Designing a minibinder against a phage tail terminator

The site on this tail terminator, from the tailed phages of the Caudoviricetes, poses a problem of mixed chemistry. Nonpolar alanine, leucine and proline side chains on a helical stretch lie near an exposed strand and several glutamates. A binder must cover the greasy surface while compensating the polar groups that it takes away from water.

The target sequence is: MGYNVEATAVEVTIPAAKLPEALAALKALNQRDDLKTGGSSTGEKWFAWMDPDYDKNLHTVEDIMQEVGFQDNEMTAEGFRLGWYDSKTGGEEHFLRALAPFVDEGSYVEWEGEDRAKWRNVFRGGEMLTQTGTVTYEED

The starting binder, 80 residues long, is: MKVLVLRLEADGSVWVMVANEKNRVIAFFEVDEEDIELFKAFPVDELEKIANELLKDFGDNVDPQEVRDLIRDELKRRLQ

In silico complex, binder last:
Amino acid sequence: MGYNVEATAVEVTIPAAKLPEALAALKALNQRDDLKTGGSSTGEKWFAWMDPDYDKNLHTVEDIMQEVGFQDNEMTAEGFRLGWYDSKTGGEEHFLRALAPFVDEGSYVEWEGEDRAKWRNVFRGGEMLTQTGTVTYEED
Amino acid sequence: MKVLVLRLEADGSVWVMVANEKNRVIAFFEVDEEDIELFKAFPVDELEKIANELLKDFGDNVDPQEVRDLIRDELKRRLQ
Repeated sequence: MGYNVEATAVEVTIPAAKLPEALAALKALNQRDDLKTGGSSTGEKWFAWMDPDYDKNLHTVEDIMQEVGFQDNEMTAEGFRLGWYDSKTGGEEHFLRALAPFVDEGSYVEWEGEDRAKWRNVFRGGEMLTQTGTVTYEED
Repeated sequence: MKVLVLRLEADGSVWVMVANEKNRVIAFFEVDEEDIELFKAFPVDELEKIANELLKDFGDNVDPQEVRDLIRDELKRRLQ
């Protein structure tokens, strides 16, 4: 049931001055019903395990990213630093992409899926790029 | 306490961030439109003094909305 992913390396930061806009972008994502996998029989939609009204009930980037599934996130006067993730996939990609305009250039997350697939999200030029990983063994 | 006042050029909104002595953010909020001029009437160092007075007994588990309300109400009291 589900697919587990682990962030094997995380280097994502947002300067304090960009946090208000980053927060707005995460909240605006709650209007994207086309990205949501949870819902009710009456047509309500929500992201996976998240509060359907997270945009009204959560007030910081840290709190929203924790609801998404990132743990040990850090908020200081300098800004936000993203923590680790080791859980089922459930929309975290969309939240990371929404942050892309606000993260420090060259930020990245390396991922490994439960089937040992490897990929990396790199934040460059205000966008999130996804790179596929392969394992090679050198012969000496 | 350290207080940062952040102003967004795009929409003119004002945001306040309060960090404790361990550099942990305990509150981050948008100033309501009706209160923008109230918050602008106090320089940042005065906001820091006020935050220190109001929050000195609070731990890291303070409700950010409570912090906003405490600060706003005190500013109103001082401005009359």

All structures and binding effects described here are computed by a structure prediction model, and none is measured in a laboratory.

At the start, the binder's strands lay Leu6, Leu8, Trp15, Met17 and Phe28 against the target helix around Pro20, while a binder loop carrying Asn23 and Val25 meets the target from Met75 to Glu78. Each candidate is made from, and compared with, the best design so far, called the baseline. Mutations are always in the binder.

1. The first candidate changes Val25 to Tyr and Phe28 to Met. Val25 shares a backbone hydrogen bond with target Met75 and rests against Met75 and Thr76, while Phe28 touches target Leu19, Pro20, Thr60 and Met75. The pair is predicted to be very harmful. The model finds no reliable bound arrangement, so there are no new contacts to read. Tyrosine may crowd the loop, and methionine may fill the ring's space poorly, but the two effects cannot be separated.

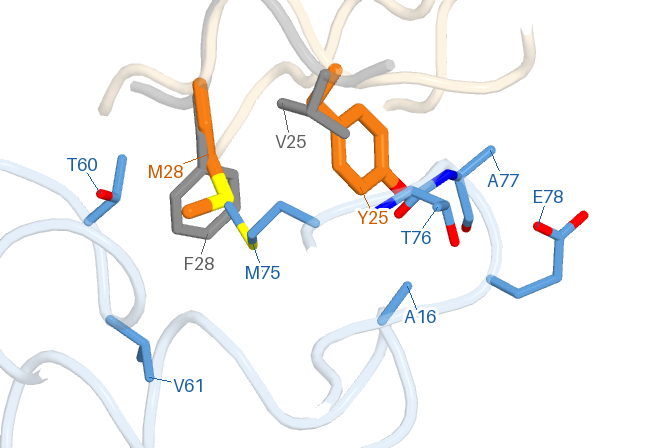
Val25 to Tyr and Phe28 to Met, overlaid on the baseline pose, with old side chains gray, new ones orange, and target residues including Thr60, Met75 and Thr76 blue. Throughout, dashed lines are the polar contacts of just the one model drawn; the description keeps to bonds found in a majority of the models.

2. Val25, which lies against target Met75 and Thr76, is now changed alone, to Thr. This too is predicted to be very harmful, and the binder's placement becomes uncertain. Threonine has nearly the shape of valine but swaps a methyl for a hydroxyl, which suggests that nonpolar character matters here.

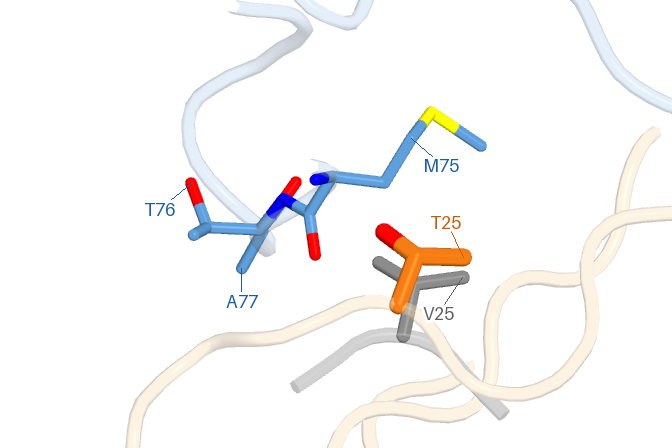
Val25 to Thr, overlaid on the baseline pose beside target Met75, Thr76 and Ala77.

3. Ala19 to Leu enlarges a second-strand residue that only grazes target Ala77. The prediction is that it is strongly harmful, with no dependable docking. A light contact need not mean spare room, and leucine probably crowds either the target or the binder's own neighboring side chains.

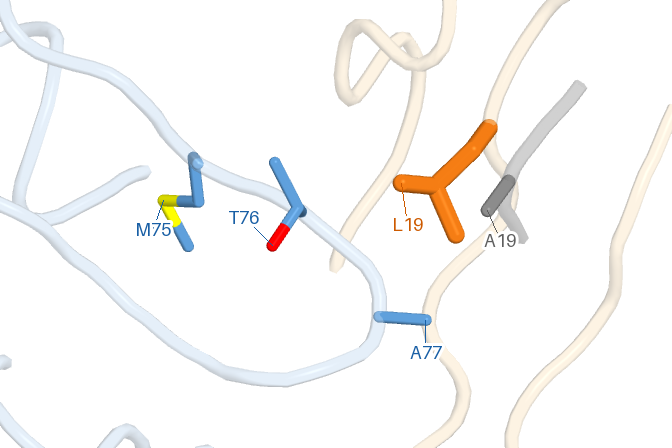
Ala19 to Leu, with target Met75, Thr76 and Ala77.

4. This candidate combines Leu4 to Arg with Asp11 to Glu. Leu4, on the first strand, just brushes target Ala16 and Ala77, and Asp11, in a loop, has no lasting target contact. Together the mutations are predicted to be helpful, and both enter the baseline. Arg4 forms a salt bridge with target Glu78, while Glu11 finds no steady partner. The first strand's other contacts also shift: Ala10 gains target Pro20, Leu6 leaves target Ala17 and Pro20, and Leu8 leaves target Glu21. Trading a marginal nonpolar contact for a charge pair is the likeliest source of the gain, though Arg4 is not tested alone.

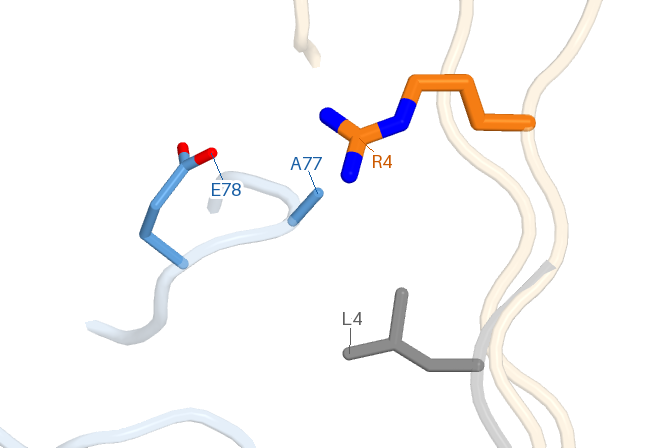
Leu4 to Arg near target Ala77 and Glu78, with the earlier binder overlaid on the new pose.

5. Met17 to Thr comes with Arg24 to Leu. From the second strand, Met17 contacts target Ala16 and Ala77. In the loop, Arg24 makes a salt bridge with target Glu62 and a hydrogen bond to the backbone of Met75. The combination is predicted to be very harmful, and no trustworthy complex emerges. Threonine may be too short to reach where methionine does, and a leucine side chain can make neither of arginine's polar interactions.

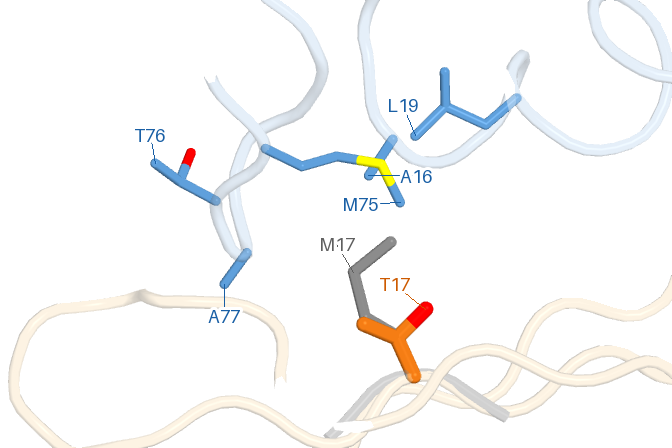
Met17 to Thr, overlaid on the baseline pose near target Ala16, Leu19 and Ala77.

6. Two loop neighbors change, Asn23 to Lys and Arg24 to Ile. Asn23 hydrogen bonds to target Glu78 and the Ala77 backbone, and Arg24 engages target Glu62 and the Met75 backbone. A strongly harmful effect is predicted, with the binder no longer placed reliably. The loop keeps its net charge, so the loss plausibly reflects the shape and position of its polar groups.

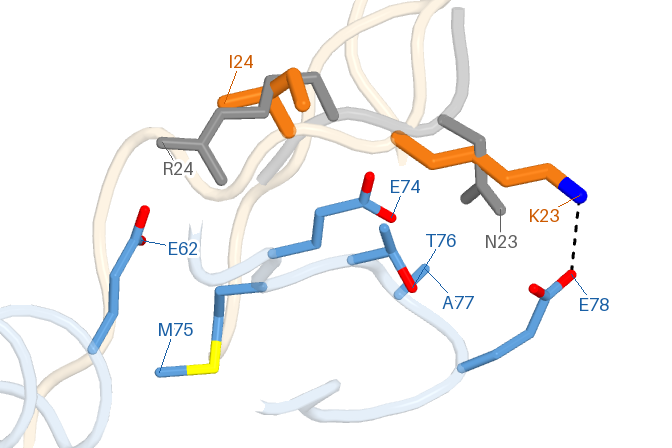
Asn23 to Lys and Arg24 to Ile, with target Glu62 and Glu74 through Glu78.

7. Asn52 to Ser alters the binder's second helix, at a position with no steady contact with the target. It is predicted to be helpful and is carried forward. Ser52 makes no such contact either, so the interface does not explain the gain.

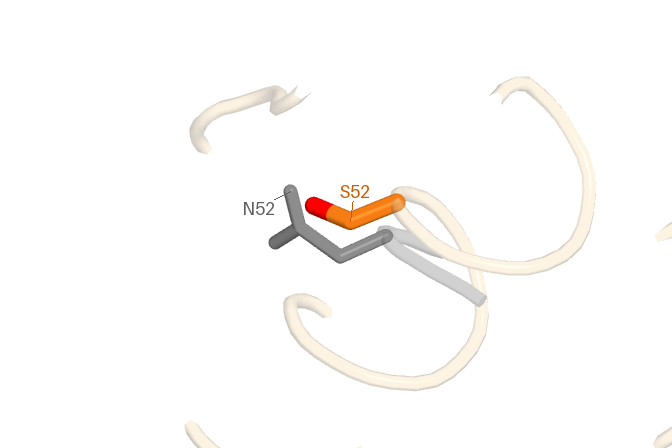
Asn52 to Ser, with no target residue near enough to draw.

8. Arg24 to Lys is paired with Phe28 to Met. In this baseline Arg24 only skims target Glu74 and Met75, whereas Phe28 sits against target Leu19, Pro20, Thr60 and Met75. The pair is predicted to be harmful and is not kept. Lys24 still skims Met75, and Met28 retains Leu19 and Pro20 but loses Thr60 and Met75. Binder Ala10 and Met17 also lose their contacts with target Pro20 and Ala16, respectively. A flexible methionine seems unable to span the patch as a broad ring does, although the lysine may share the blame.

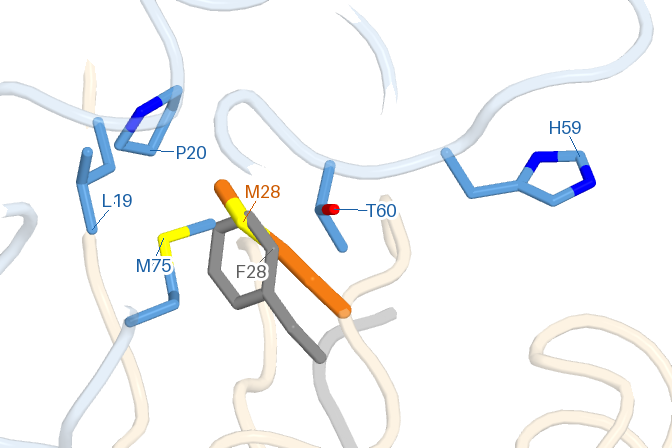
Phe28 to Met, among target Leu19, Pro20, His59, Thr60 and Met75.

9. Ala10 to Phe accompanies Asn23 to Lys. Ala10, on the first strand, touches target Pro20, and Asn23 holds its hydrogen bonds to target Ala77 and Glu78. These mutations are predicted to be very harmful, leaving the binding mode unresolved. Lys23 is shared with candidate 6 and is therefore suspect, but a bulky ring beside Pro20 could also be responsible.

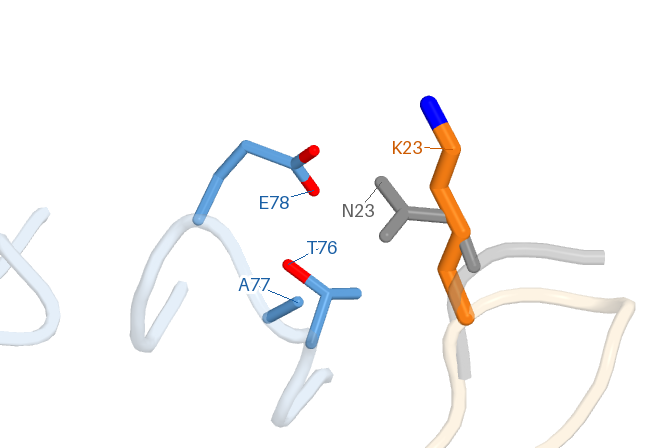
Asn23 to Lys, with target Thr76, Ala77 and Glu78.

10. Val18 to Ile, in the second strand, joins Glu37 to Asp, in the first helix. Neither original residue has a persistent target contact. The pair is predicted to be helpful, and the baseline takes on both. The new residues also stay off the target, so any benefit is presumably indirect.

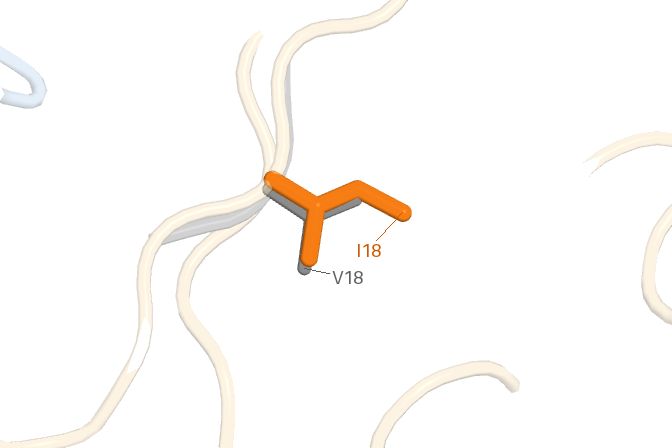
Val18 to Ile, with no target residue within drawing range.

11. Ile18 to Val reverses one of those mutations, at a position clear of the target, and leaves Asp37 in place. The reversal is predicted to be harmful, so Ile18 stays. Val18 again has no steady target contact. This comparison isolates a contribution from isoleucine, whose extra carbon may improve the binder's internal packing beside the interface residue Met17.

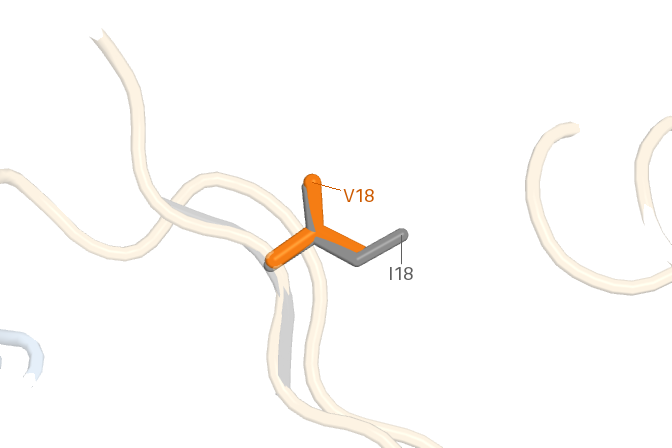
Ile18 to Val, with no target residue close enough to show.

12. On the first strand, Arg4 to Tyr is combined with Leu8 to Trp. Arg4 pairs with target Glu78, and Leu8 leans on target Pro20. The change is predicted to be very harmful. Trp8 reaches target Ala17 as well as Pro20, but Tyr4 has no stable contact. The added nonpolar surface may fail to repay the lost salt bridge, or the large indole may itself fit badly.

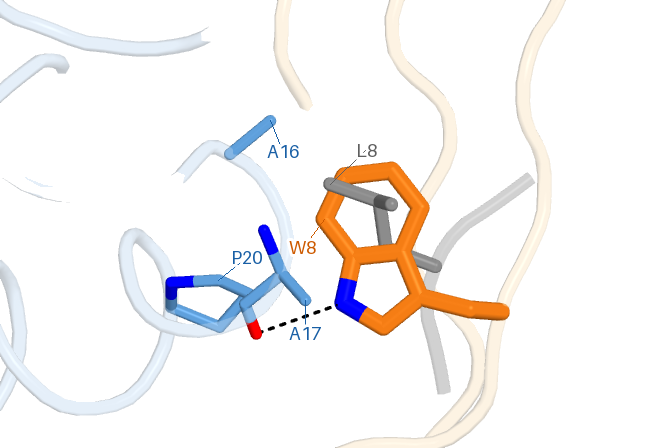
Leu8 to Trp, with target Ala16, Ala17 and Pro20.

13. Phe28 to Tyr adds one hydroxyl to a third-strand ring that now contacts target Leu19, Pro20, Leu23, Thr60 and Met75. This single mutation is predicted to be strongly harmful. Tyr28 keeps Thr60 and Met75 but loses all three helix residues. The hydroxyl is probably too polar or too bulky for this mostly nonpolar patch and displaces the ring.

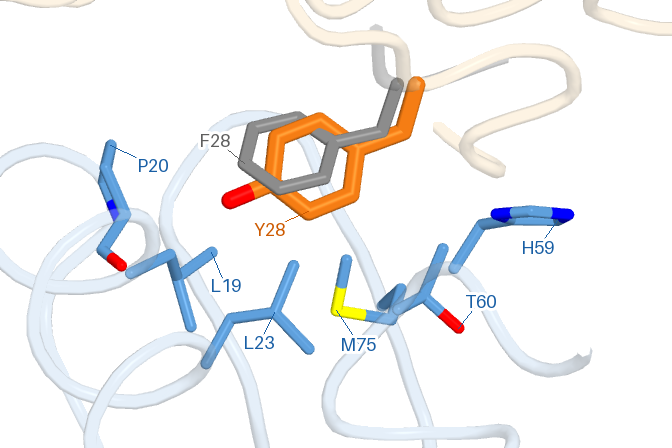
Phe28 to Tyr, among target Leu19, Pro20, Leu23, Thr60 and Met75.

14. Arg4 to Phe is tried with Trp15 to Met. Arg4 supplies the salt bridge to target Glu78, and Trp15, on the second strand, covers target Pro20 and Leu23. The result is predicted to be very harmful, and the model cannot settle on a complex. Phenylalanine carries no charge and methionine offers less surface than tryptophan, so either could account for it.

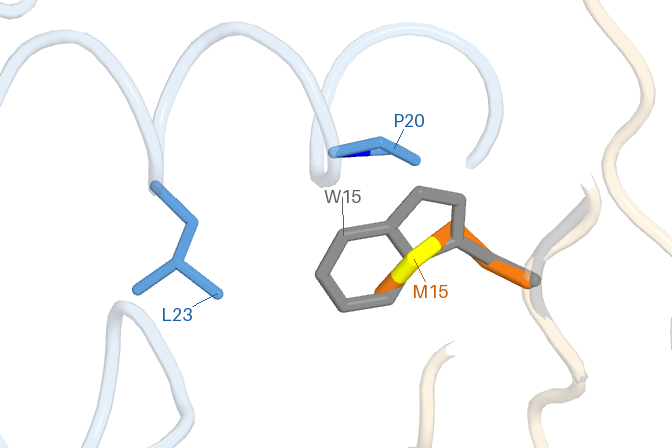
Trp15 to Met, overlaid on the baseline pose beside target Pro20 and Leu23.

15. Asn23 to Ser shortens the loop residue that hydrogen bonds to target Glu78 and the Ala77 backbone. On its own, it is predicted to be very harmful. Ser23 bonds to Ala77 backbone to backbone, and its link to Glu78 is gone. Serine is polar too, but it apparently lacks the reach of an amide that can serve two partners.

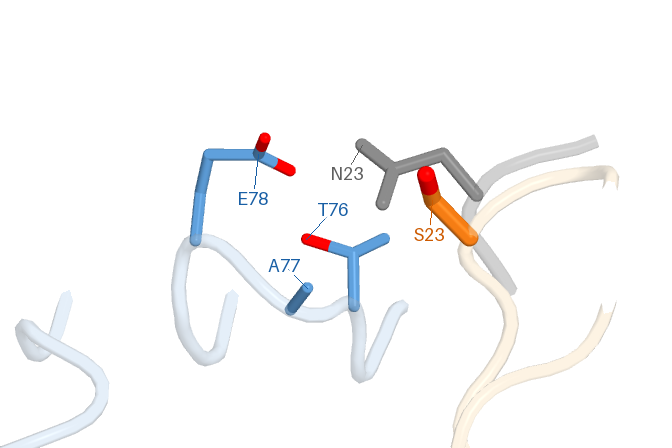
Asn23 to Ser, with target Thr76, Ala77 and Glu78.

16. Trp15 to Ile is coupled with Val25 to Leu. Trp15 lies over target Pro20 and Leu23, while Val25 nestles against target Met75 and Thr76 and bonds to the Met75 backbone. The pair is predicted to be strongly harmful, with no credible bound structure. Both replacements are hydrophobic, which suggests that size and shape matter at one or both positions.

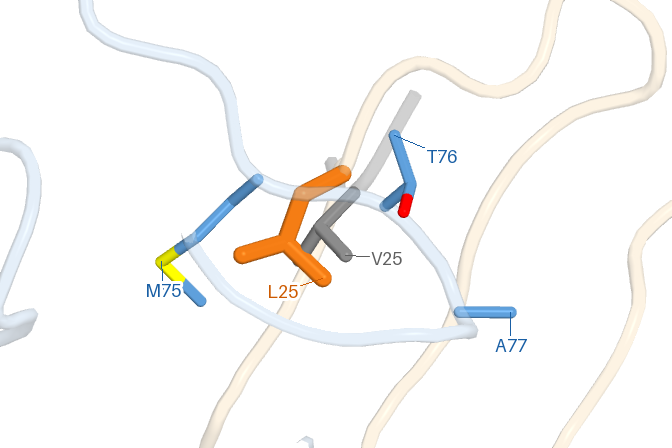
Val25 to Leu, overlaid on the baseline pose beside target Met75, Thr76 and Ala77.

The best design overall is candidate 10, which is predicted to be far better than the start. It carries Leu4 to Arg, Asp11 to Glu, Val18 to Ile, Glu37 to Asp and Asn52 to Ser, and its interface is modelled with confidence.

Its sequence is: MKVRVLRLEAEGSVWVMIANEKNRVIAFFEVDEEDIDLFKAFPVDELEKIASELLKDFGDNVDPQEVRDLIRDELKRRLQ

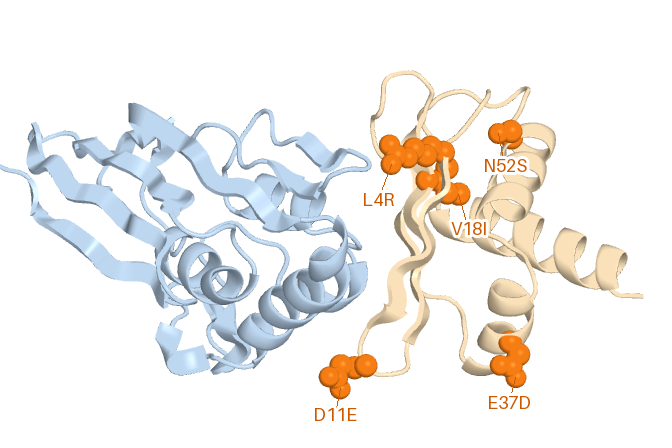
The whole final complex, with the target pale blue, the binder pale orange, and side chains that differ from the start as orange spheres.

For this target, the predictions favor a closely fitted nonpolar center with polar partners around it. Binder Leu8, Ala10, Trp15 and Phe28 gather around target Pro20, while binder Met17 and Leu6 cover target Ala16 and Ala77, respectively. Position 28 does best with a plain aromatic ring, and position 25 with a compact, nonpolar valine whose backbone bonds to target Met75. Behind the interface, isoleucine is preferred to valine at position 18.

On the acidic rim, the favored design meets target Glu78 with a positive charge at position 4 and an amide at position 23. Binder Arg24 pairs with target Glu62, though not in every baseline, and binder Glu11 ends up near the like charge of target Glu21, so it should not be assumed useful. The predictions argue against a hydroxyl at position 25 or 28, extra bulk at 19 and a shorter side chain at 23. Less directly, because the evidence comes from paired mutations, they also discourage giving up either arginine or shrinking Trp15 or Met17.